Scientist: How does a binder grip a mostly helical surface where small hydrophobic patches lie among polar and acidic side chains? That is the problem at this site on a cyanobacterial phosphatase.

The target sequence is MENIIKIDDRLSVQGQLTPEQVQQLADTEFKSVLNLRSANEDGFLETEQQLVETAGLTYLHTPLTPASLDVDRIEQIVRELDRLDKPTLIHCKSGMRAAFIALLYDADRQKMTVDRVLETGKQLGFDFAANPQFKQAIESYLS

The starting 65-residue minibinder is QQQEQEEREERDDREERIFFSIAEKLKRRALKSGSAKDLRRYLKAIEIFEEFLAERAARRAAAQQ

Folding the sequences together gives this model.
């Protein structure tokens, strides 16, 4: 799986999975997939749930969009993520929303500051500080 | 429109092969082990595969209108 970014032993993130990549998950240690894409995004894989479940993993679909990037929605997604068997592969289109959720999940557990979250994201290749909507959401969630 | 239909059929072909391959793997595993767990996994995969085939058939019928 060439595009997986490992966050820690429990969480990894990626962009959109192909059907072939979903098939490959059966040969990995992952127990679950969390999909953050809305169904109306270009390139949404309509059969992803069927493919993931056929591969023997648990599938959860919790859309996160610019219109829903608020504390209540983030809290809801983090709670659902906590209930999934680990390791979990979190994905969206490019991986940025997935990294956002994974880092905020870790921030709750490790009491990370806003600056630590922004720095960690940048080291993983996600510049949240340069995206006002994500930066504001991180500040609000951790306030 | 005709290009969109061809691209959808190519995606459906790829996915159908993947569903079939997984179901066949699970069938062989269940036959080898004889366990109820492996049989349930195989039967679930077949159920999902049949749902995919039904959805594909419906798309093809709609495209002929």
């Amino acid at each position: 799986m060439e595009n997986i970014i490992k966050i820690d032993d429990r969480l990894s993130v990626q962009g959109q999975l192909t059907p072939e990549q979903v098939q490959q998950l059966a040969d990995t240690e992952f127990k679950s997939v969390l999909n953050l894409r809305s169904a109306n995004e270009d390139g949404f894989l309509e059969t992803e749930q069927q493919l993931v479940e056929t591969a023997g993993l648990t599938y959860l679909h919790t859309p996160l969009t610019p219109a829903s990037l608020d504390v209540d929605r983030i809290e809801q997604i983090v709670r659902e993520l906590d209930r999934l068997d680990k390791p979990t592969l979190i994905h969206c289109k490019s991986g940025m929303r997935a990294a956002f959720i994974a880092l905020l999940y870790d921030a709750d557990r490790q009491k990370m500051t806003v600056d630590r979250v922004l720095e960690t994201g940048k080291q993983l290749g996600f510049d949240f500080a340069a995206n006002p909507q994500f930066k504001q959401a991180i500040e609000s969630y951790l306030s | 429109q005709q290009q969109e239909q061809e691209e959808r059929e190519e995606r459906d072909d790829r996915e159908e092969r993947i569903f079939f391959s997984i179901a066949e793997k699970l069938k062989r595993r269940a036959l080898k082990s004889g366990s109820a767990k492996d049989l349930r996994r195989y039967l679930k995969a077949i159920e999902i595969f049949e749902e995919f085939l039904a959805e594909r058939a419906a798309r093809r019928a709609a495209a002929q209108q």

Colleague: Structures and changes in binding here are all predicted, not measured. On the binder's first helix, Glu15 packs against target Pro19 and Thr47, hydrogen-bonding to the latter. Binder Ile18, Phe19 and Ile22 cover target Pro19, Glu20, Gln23, Gln50, Leu51 and Thr54, while Lys25 forms a salt bridge with target Asp27. From the second helix, Ile48 meets target Gln50, Glu53 and Thr54, and Phe52 meets target Thr47.

Scientist: What do the swaps R14K, I48S and E55N do together?

Colleague: The predicted effect is strongly negative, and no reliable pose emerges. Binder Arg14 and Glu55 only graze the target, whereas Ile48 lies against target Gln50, Glu53 and Thr54. Small, polar serine would give up much of that packing, a plausible but unisolated cause.

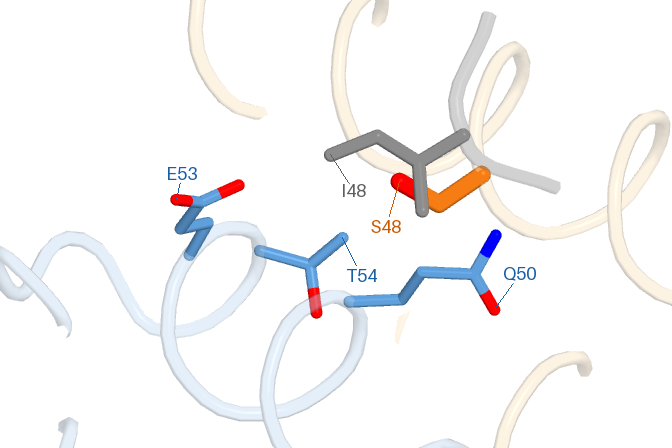
Binder swap I48S beside target Gln50, Glu53 and Thr54, with the old side chain gray, the new one orange and target residues blue. Dashes in these pictures mark polar contacts in a single prediction; only those that persist from model to model count as bonds in the text.

Scientist: And E15Q, F19Y and K25P?

Colleague: Predicted binding is much weaker, with no trustworthy placement. Glutamine removes the charge beside target Thr47, and tyrosine adds a hydroxyl near target Leu51. Proline cannot pair with target Asp27 and tends to break helices. Any of these could contribute.

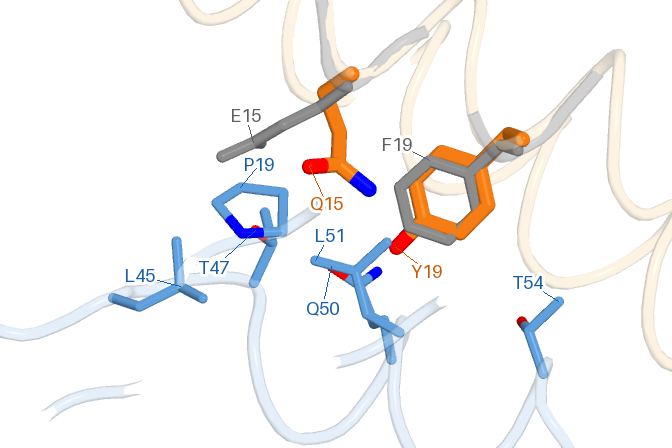
F19Y and E15Q, overlaid on the earlier pose, near target Pro19, Thr47, Gln50, Leu51 and Thr54.

Scientist: How about R41K with F52M on the second helix?

Colleague: That variant is predicted to impair binding, and its pose is uncertain. Binder Arg41 merely brushes target Gly56, while Phe52 rests on target Thr47. Flexible methionine may replace that rigid ring poorly, though the swaps aren't separated.

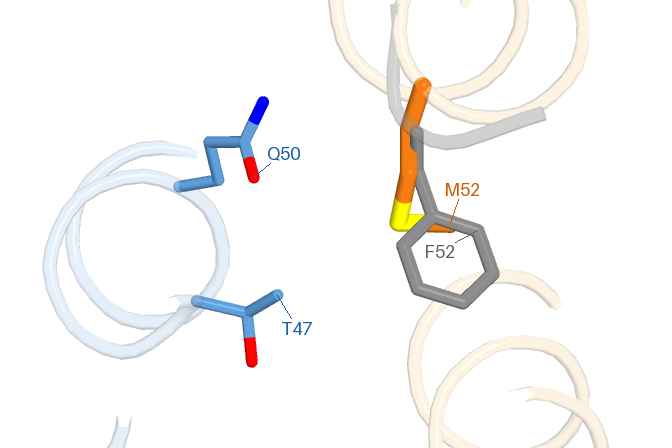
F52M beside target Thr47 and Gln50.

Scientist: What about I18V with S21N?

Colleague: The pair is predicted to be beneficial and becomes the working design. Binder Val18 keeps isoleucine's contacts with target Pro19, Glu20 and Gln23 and adds Leu51. Asn21 packs against target Gln23, which serine hardly reached, and binder Ile22 gains target Ala55. Perhaps the helix seats more snugly, but neither swap can take sole credit.

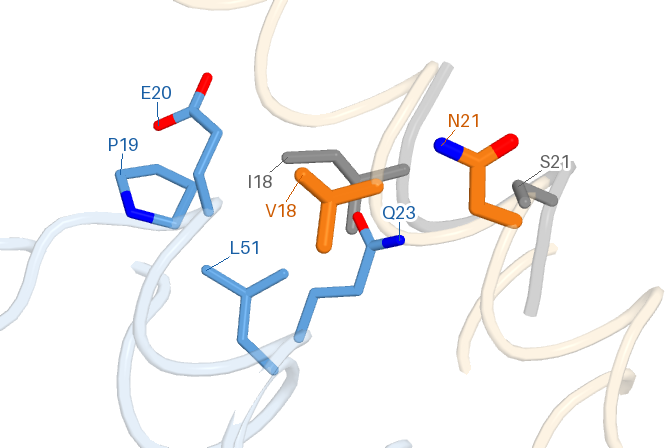
I18V and S21N among target Pro19, Glu20, Gln23 and Leu51.

Scientist: From there, V18N and K25R?

Colleague: They are expected to hurt. Binder Asn18 hydrogen-bonds to target Gln23 and still touches Leu51, but leaves Pro19 and Glu20. Arg25 keeps the bridge to target Asp27 and adds packing nearby. Despite gains elsewhere, binder Arg14 loses its salt bridge to target Glu20, and binder Glu15 and Ile48 lose some packing. A polar amide may suit valine's partly hydrophobic niche poorly.

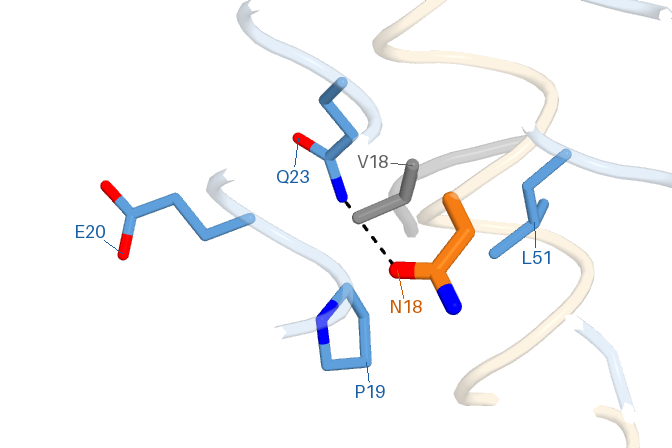
V18N among target Pro19, Glu20, Gln23 and Leu51.

Scientist: What does K25R do alone?

Colleague: Predicted binding is weaker. Lysine and arginine both form the salt bridge with target Asp27, so the contacts don't explain it. It does mean Asn18 need not account for the previous result.

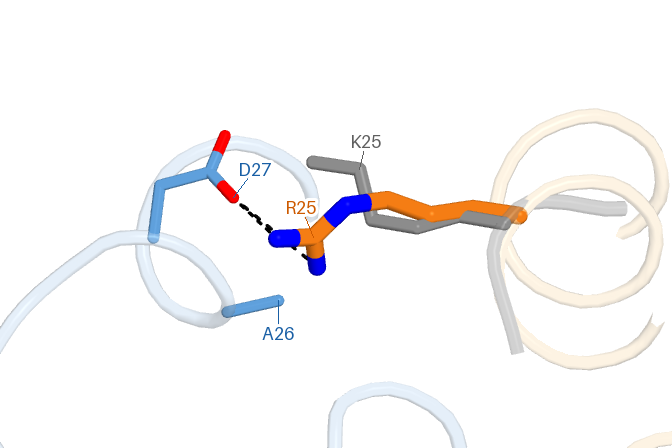
K25R beside target Ala26 and Asp27.

Scientist: And R14I on the first helix?

Colleague: It is predicted to be neutral, so Arg14 stays. Isoleucine trades the salt bridge with target Glu20 for packing on target Pro19, and binder Val18 loses touch with Glu20. The hydrophobic contact may roughly repay those losses.

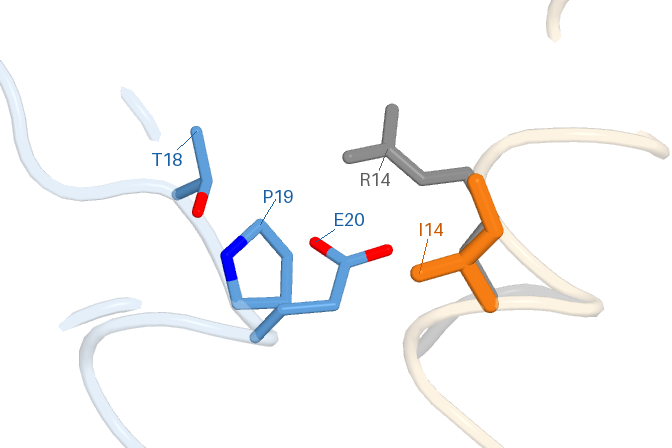
R14I near target Thr18, Pro19 and Glu20.

Scientist: What happens with E15F, I22Y and E55Q?

Colleague: They are predicted to be highly deleterious, leaving no dependable pose. Phenylalanine cannot make binder Glu15's hydrogen bond to target Thr47, and tyrosine may crowd Ile22's place against target Gln23, Thr54 and Ala55. Binder Glu55 has little contact to lose, but the causes remain entangled.

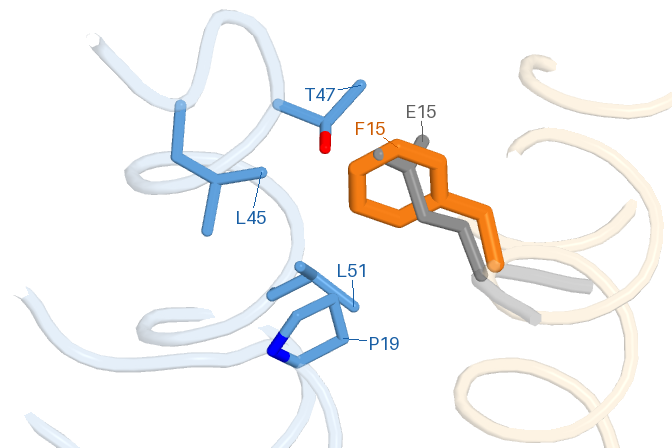
E15F, overlaid on the earlier pose, near target Pro19, Leu45, Thr47 and Leu51.

Scientist: How does R14W fare?

Colleague: It is expected to hurt badly, and the binder can't be placed with confidence. Tryptophan forfeits the bridge to target Glu20, but so does isoleucine without a net cost. I infer that the ring's bulk or shape is the trouble.

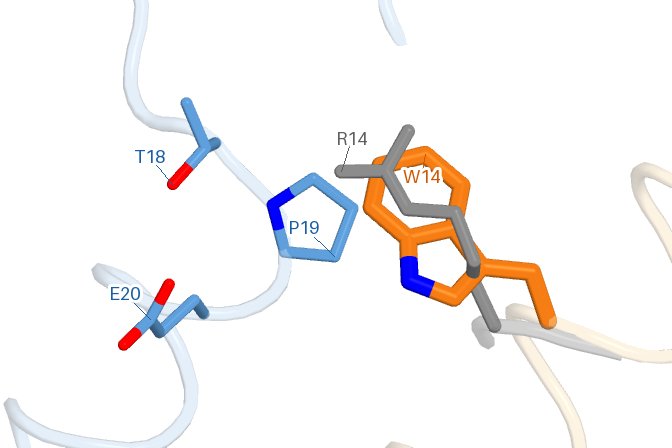
R14W near target Thr18, Pro19 and Glu20.

Scientist: And F19K with I22Y?

Colleague: The predicted effect is severely negative, with no credible pose. Lysine puts a charge where binder Phe19 covers target Gln50, Leu51 and Thr54, and tyrosine adds bulk by target Ala55. Either could disrupt the central packing.

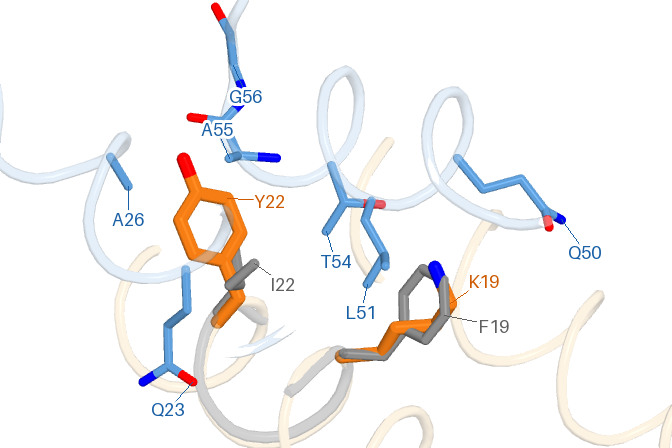
I22Y and F19K, overlaid on the earlier pose, near target Gln23, Gln50, Leu51, Thr54 and Ala55.

Scientist: What about just F19Y?

Colleague: Even alone, it is predicted to impair binding greatly, and the pose is unresolved. Only a hydroxyl is added to the ring lying on target Gln50, Leu51 and Thr54. It may not fit, or may be buried without a hydrogen-bond partner.

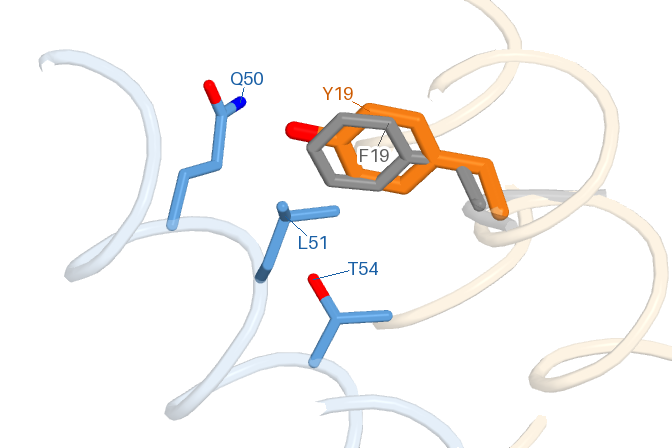
F19Y beside target Gln50, Leu51 and Thr54.

Scientist: On the second helix, I48Y, E51D and E55A?

Colleague: Predicted binding is far weaker, without a convincing pose. Both binder glutamates only skim target Gln50, so suspicion falls on replacing Ile48 with a large ring against target Gln50, Glu53 and Thr54. That remains an inference.

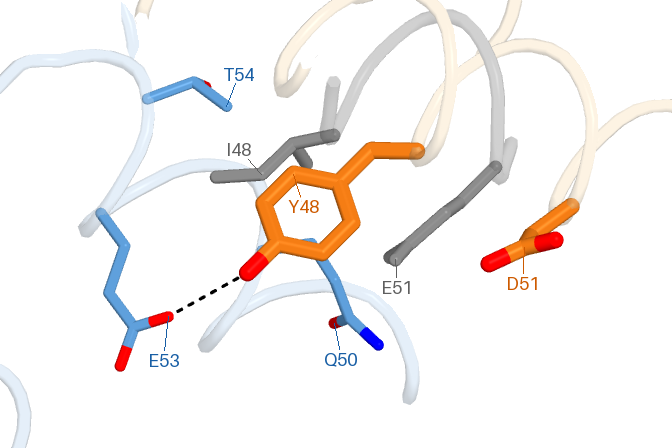
I48Y and E51D near target Gln50, Glu53 and Thr54.

Scientist: What does E15N do?

Colleague: It is predicted to be deleterious. Asparagine keeps the hydrogen bond and packing with target Thr47 but no longer reaches Pro19. Binder Arg14 picks up that proline and Arg29 pairs with target Asp27, apparently without compensating. Glutamate's length or charge may matter.

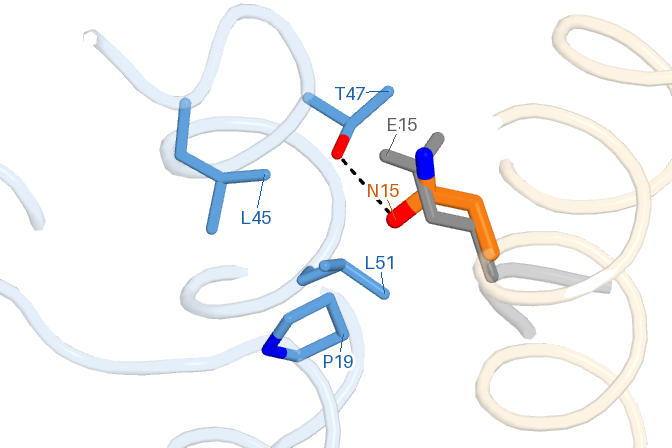
E15N near target Pro19, Leu45, Thr47 and Leu51.

Scientist: And E15Y, F19I and K25H together?

Colleague: They are expected to hurt considerably. Binder Tyr15 packs on target Thr47 and Leu51, but leaves Pro19 and hydrogen-bonds to Gln50 instead of Thr47. Ile19 keeps target Leu51 and Thr54 but loses Gln50. His25 packs on target Ala26 and Asp27, replacing the salt bridge with a hydrogen bond. Binder Val18 and Ile48 also shed contacts, so the new interactions may not offset a poorer central fit.

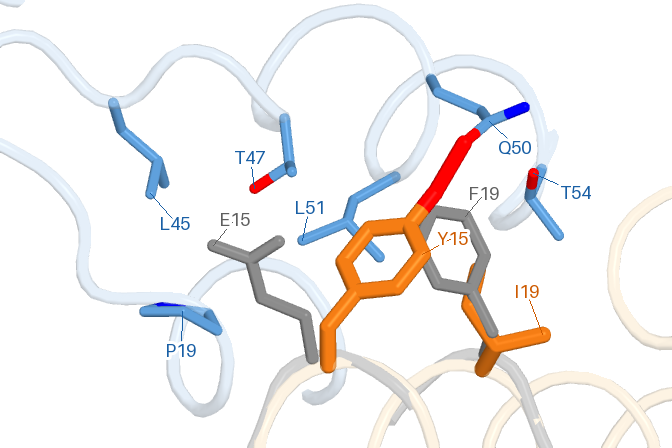
E15Y and F19I near target Pro19, Thr47, Gln50, Leu51 and Thr54.

Scientist: How about F52W?

Colleague: It is predicted to improve binding greatly and joins the working design. Binder Phe52 by now scarcely reaches target Gln50, whereas the broader tryptophan packs against it. Binder Arg14 gains target Pro19, Lys25 packs on target Asp27, and Arg29 hydrogen-bonds to target Ala26's backbone, though Val18 leaves target Gln23. The ring may help settle the whole interface.

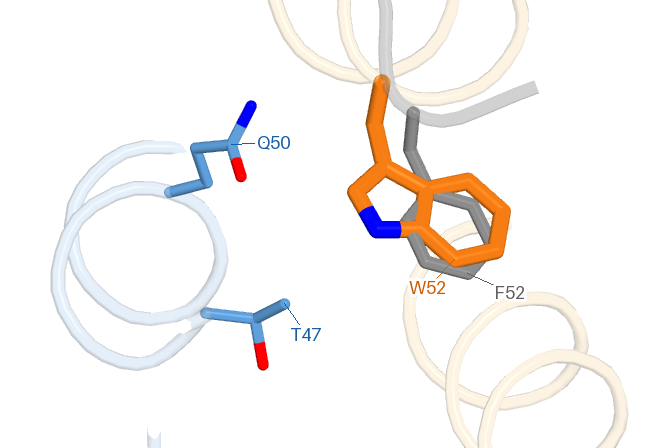
F52W beside target Thr47 and Gln50.

Scientist: What follows from E15D, L26N and R29F?

Colleague: The predicted effect is strongly negative. Binder Asp15 holds target Thr47 but, like asparagine, misses Pro19. Binder position 26 hardly touches target Thr54 either way. Phe29 makes no lasting contact, giving up arginine's bonds to target Ala26 and Asp27. Shorter reach and lost polar bonds could both contribute.

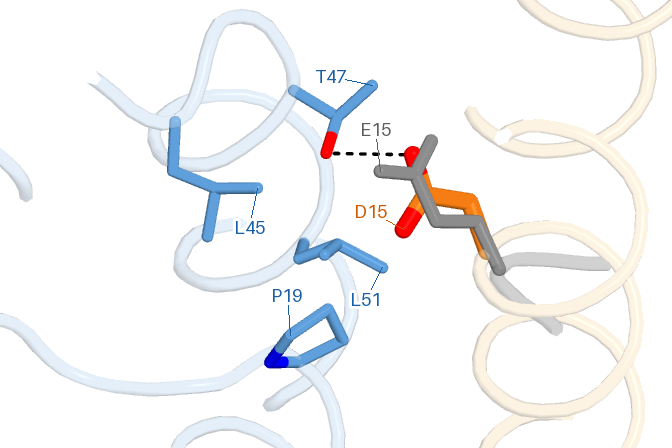
E15D near target Pro19, Leu45, Thr47 and Leu51.

Scientist: And K25F, R41K and K44R?

Colleague: The combination is expected to help and is carried forward. Binder Phe25 gives up the salt bridge but packs across target Ala26 and Asp27, while Arg29 still pairs with that aspartate. Binder Lys41 and Arg44 go from no steady contact to grazing target Gly56 and Glu53, respectively. The ring's packing is a plausible contributor, though it isn't isolated.

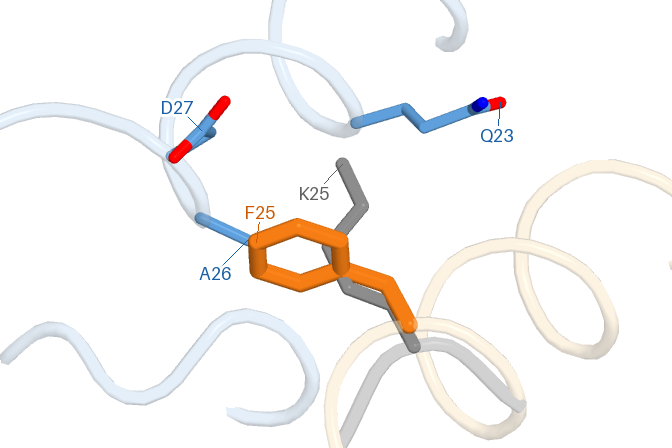
K25F near target Gln23, Ala26 and Asp27.

Scientist: Which design is best overall?

Colleague: That one, carrying I18V, S21N, K25F, R41K, K44R and F52W. Its predicted binding is much stronger than the start's, and its interface is confidently modelled.

Its sequence is QQQEQEEREERDDREERVFFNIAEFLKRRALKSGSAKDLRKYLRAIEIFEEWLAERAARRAAAQQ

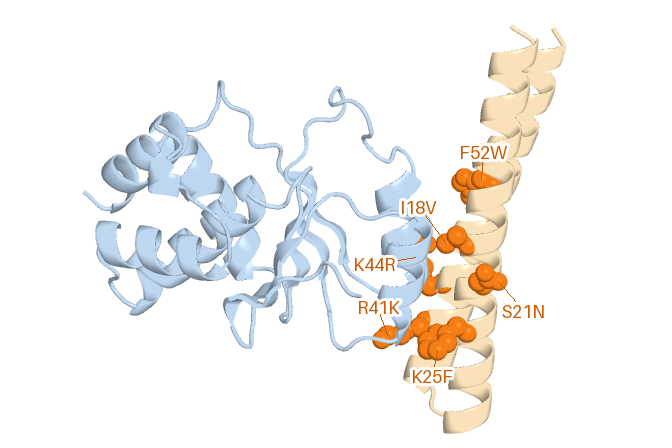
The whole final complex, with the target pale blue, the binder pale orange and side chains that differ from the start as orange spheres.

Scientist: So what does this target want from a binder?

Colleague: The predictions favor a closely fitted hydrophobic center: binder Phe19 on target Gln50, Leu51 and Thr54, Val18 on target Pro19, Glu20 and Leu51, and Ile22 on target Gln23, Thr54 and Ala55. Binder Ile48 flanks it against target Gln50 and Glu53. Tryptophan at binder position 52 gives the clearest single predicted gain, although it isn't among the final model's main contacts, so its role is uncertain.

Around that center, they favor polar partners: binder Glu15 for target Thr47, Asn21 for target Gln23, and Arg29 for target Ala26 and Asp27, with Phe25 packing alongside. Binder position 14 accepts arginine or isoleucine.

The clearest things to avoid in the binder are tyrosine at 19, tryptophan at 14, asparagine at 15 and arginine at 25. Tyrosine at 22, and serine or tyrosine at 48, also look unfavorable, though only in combination with other swaps.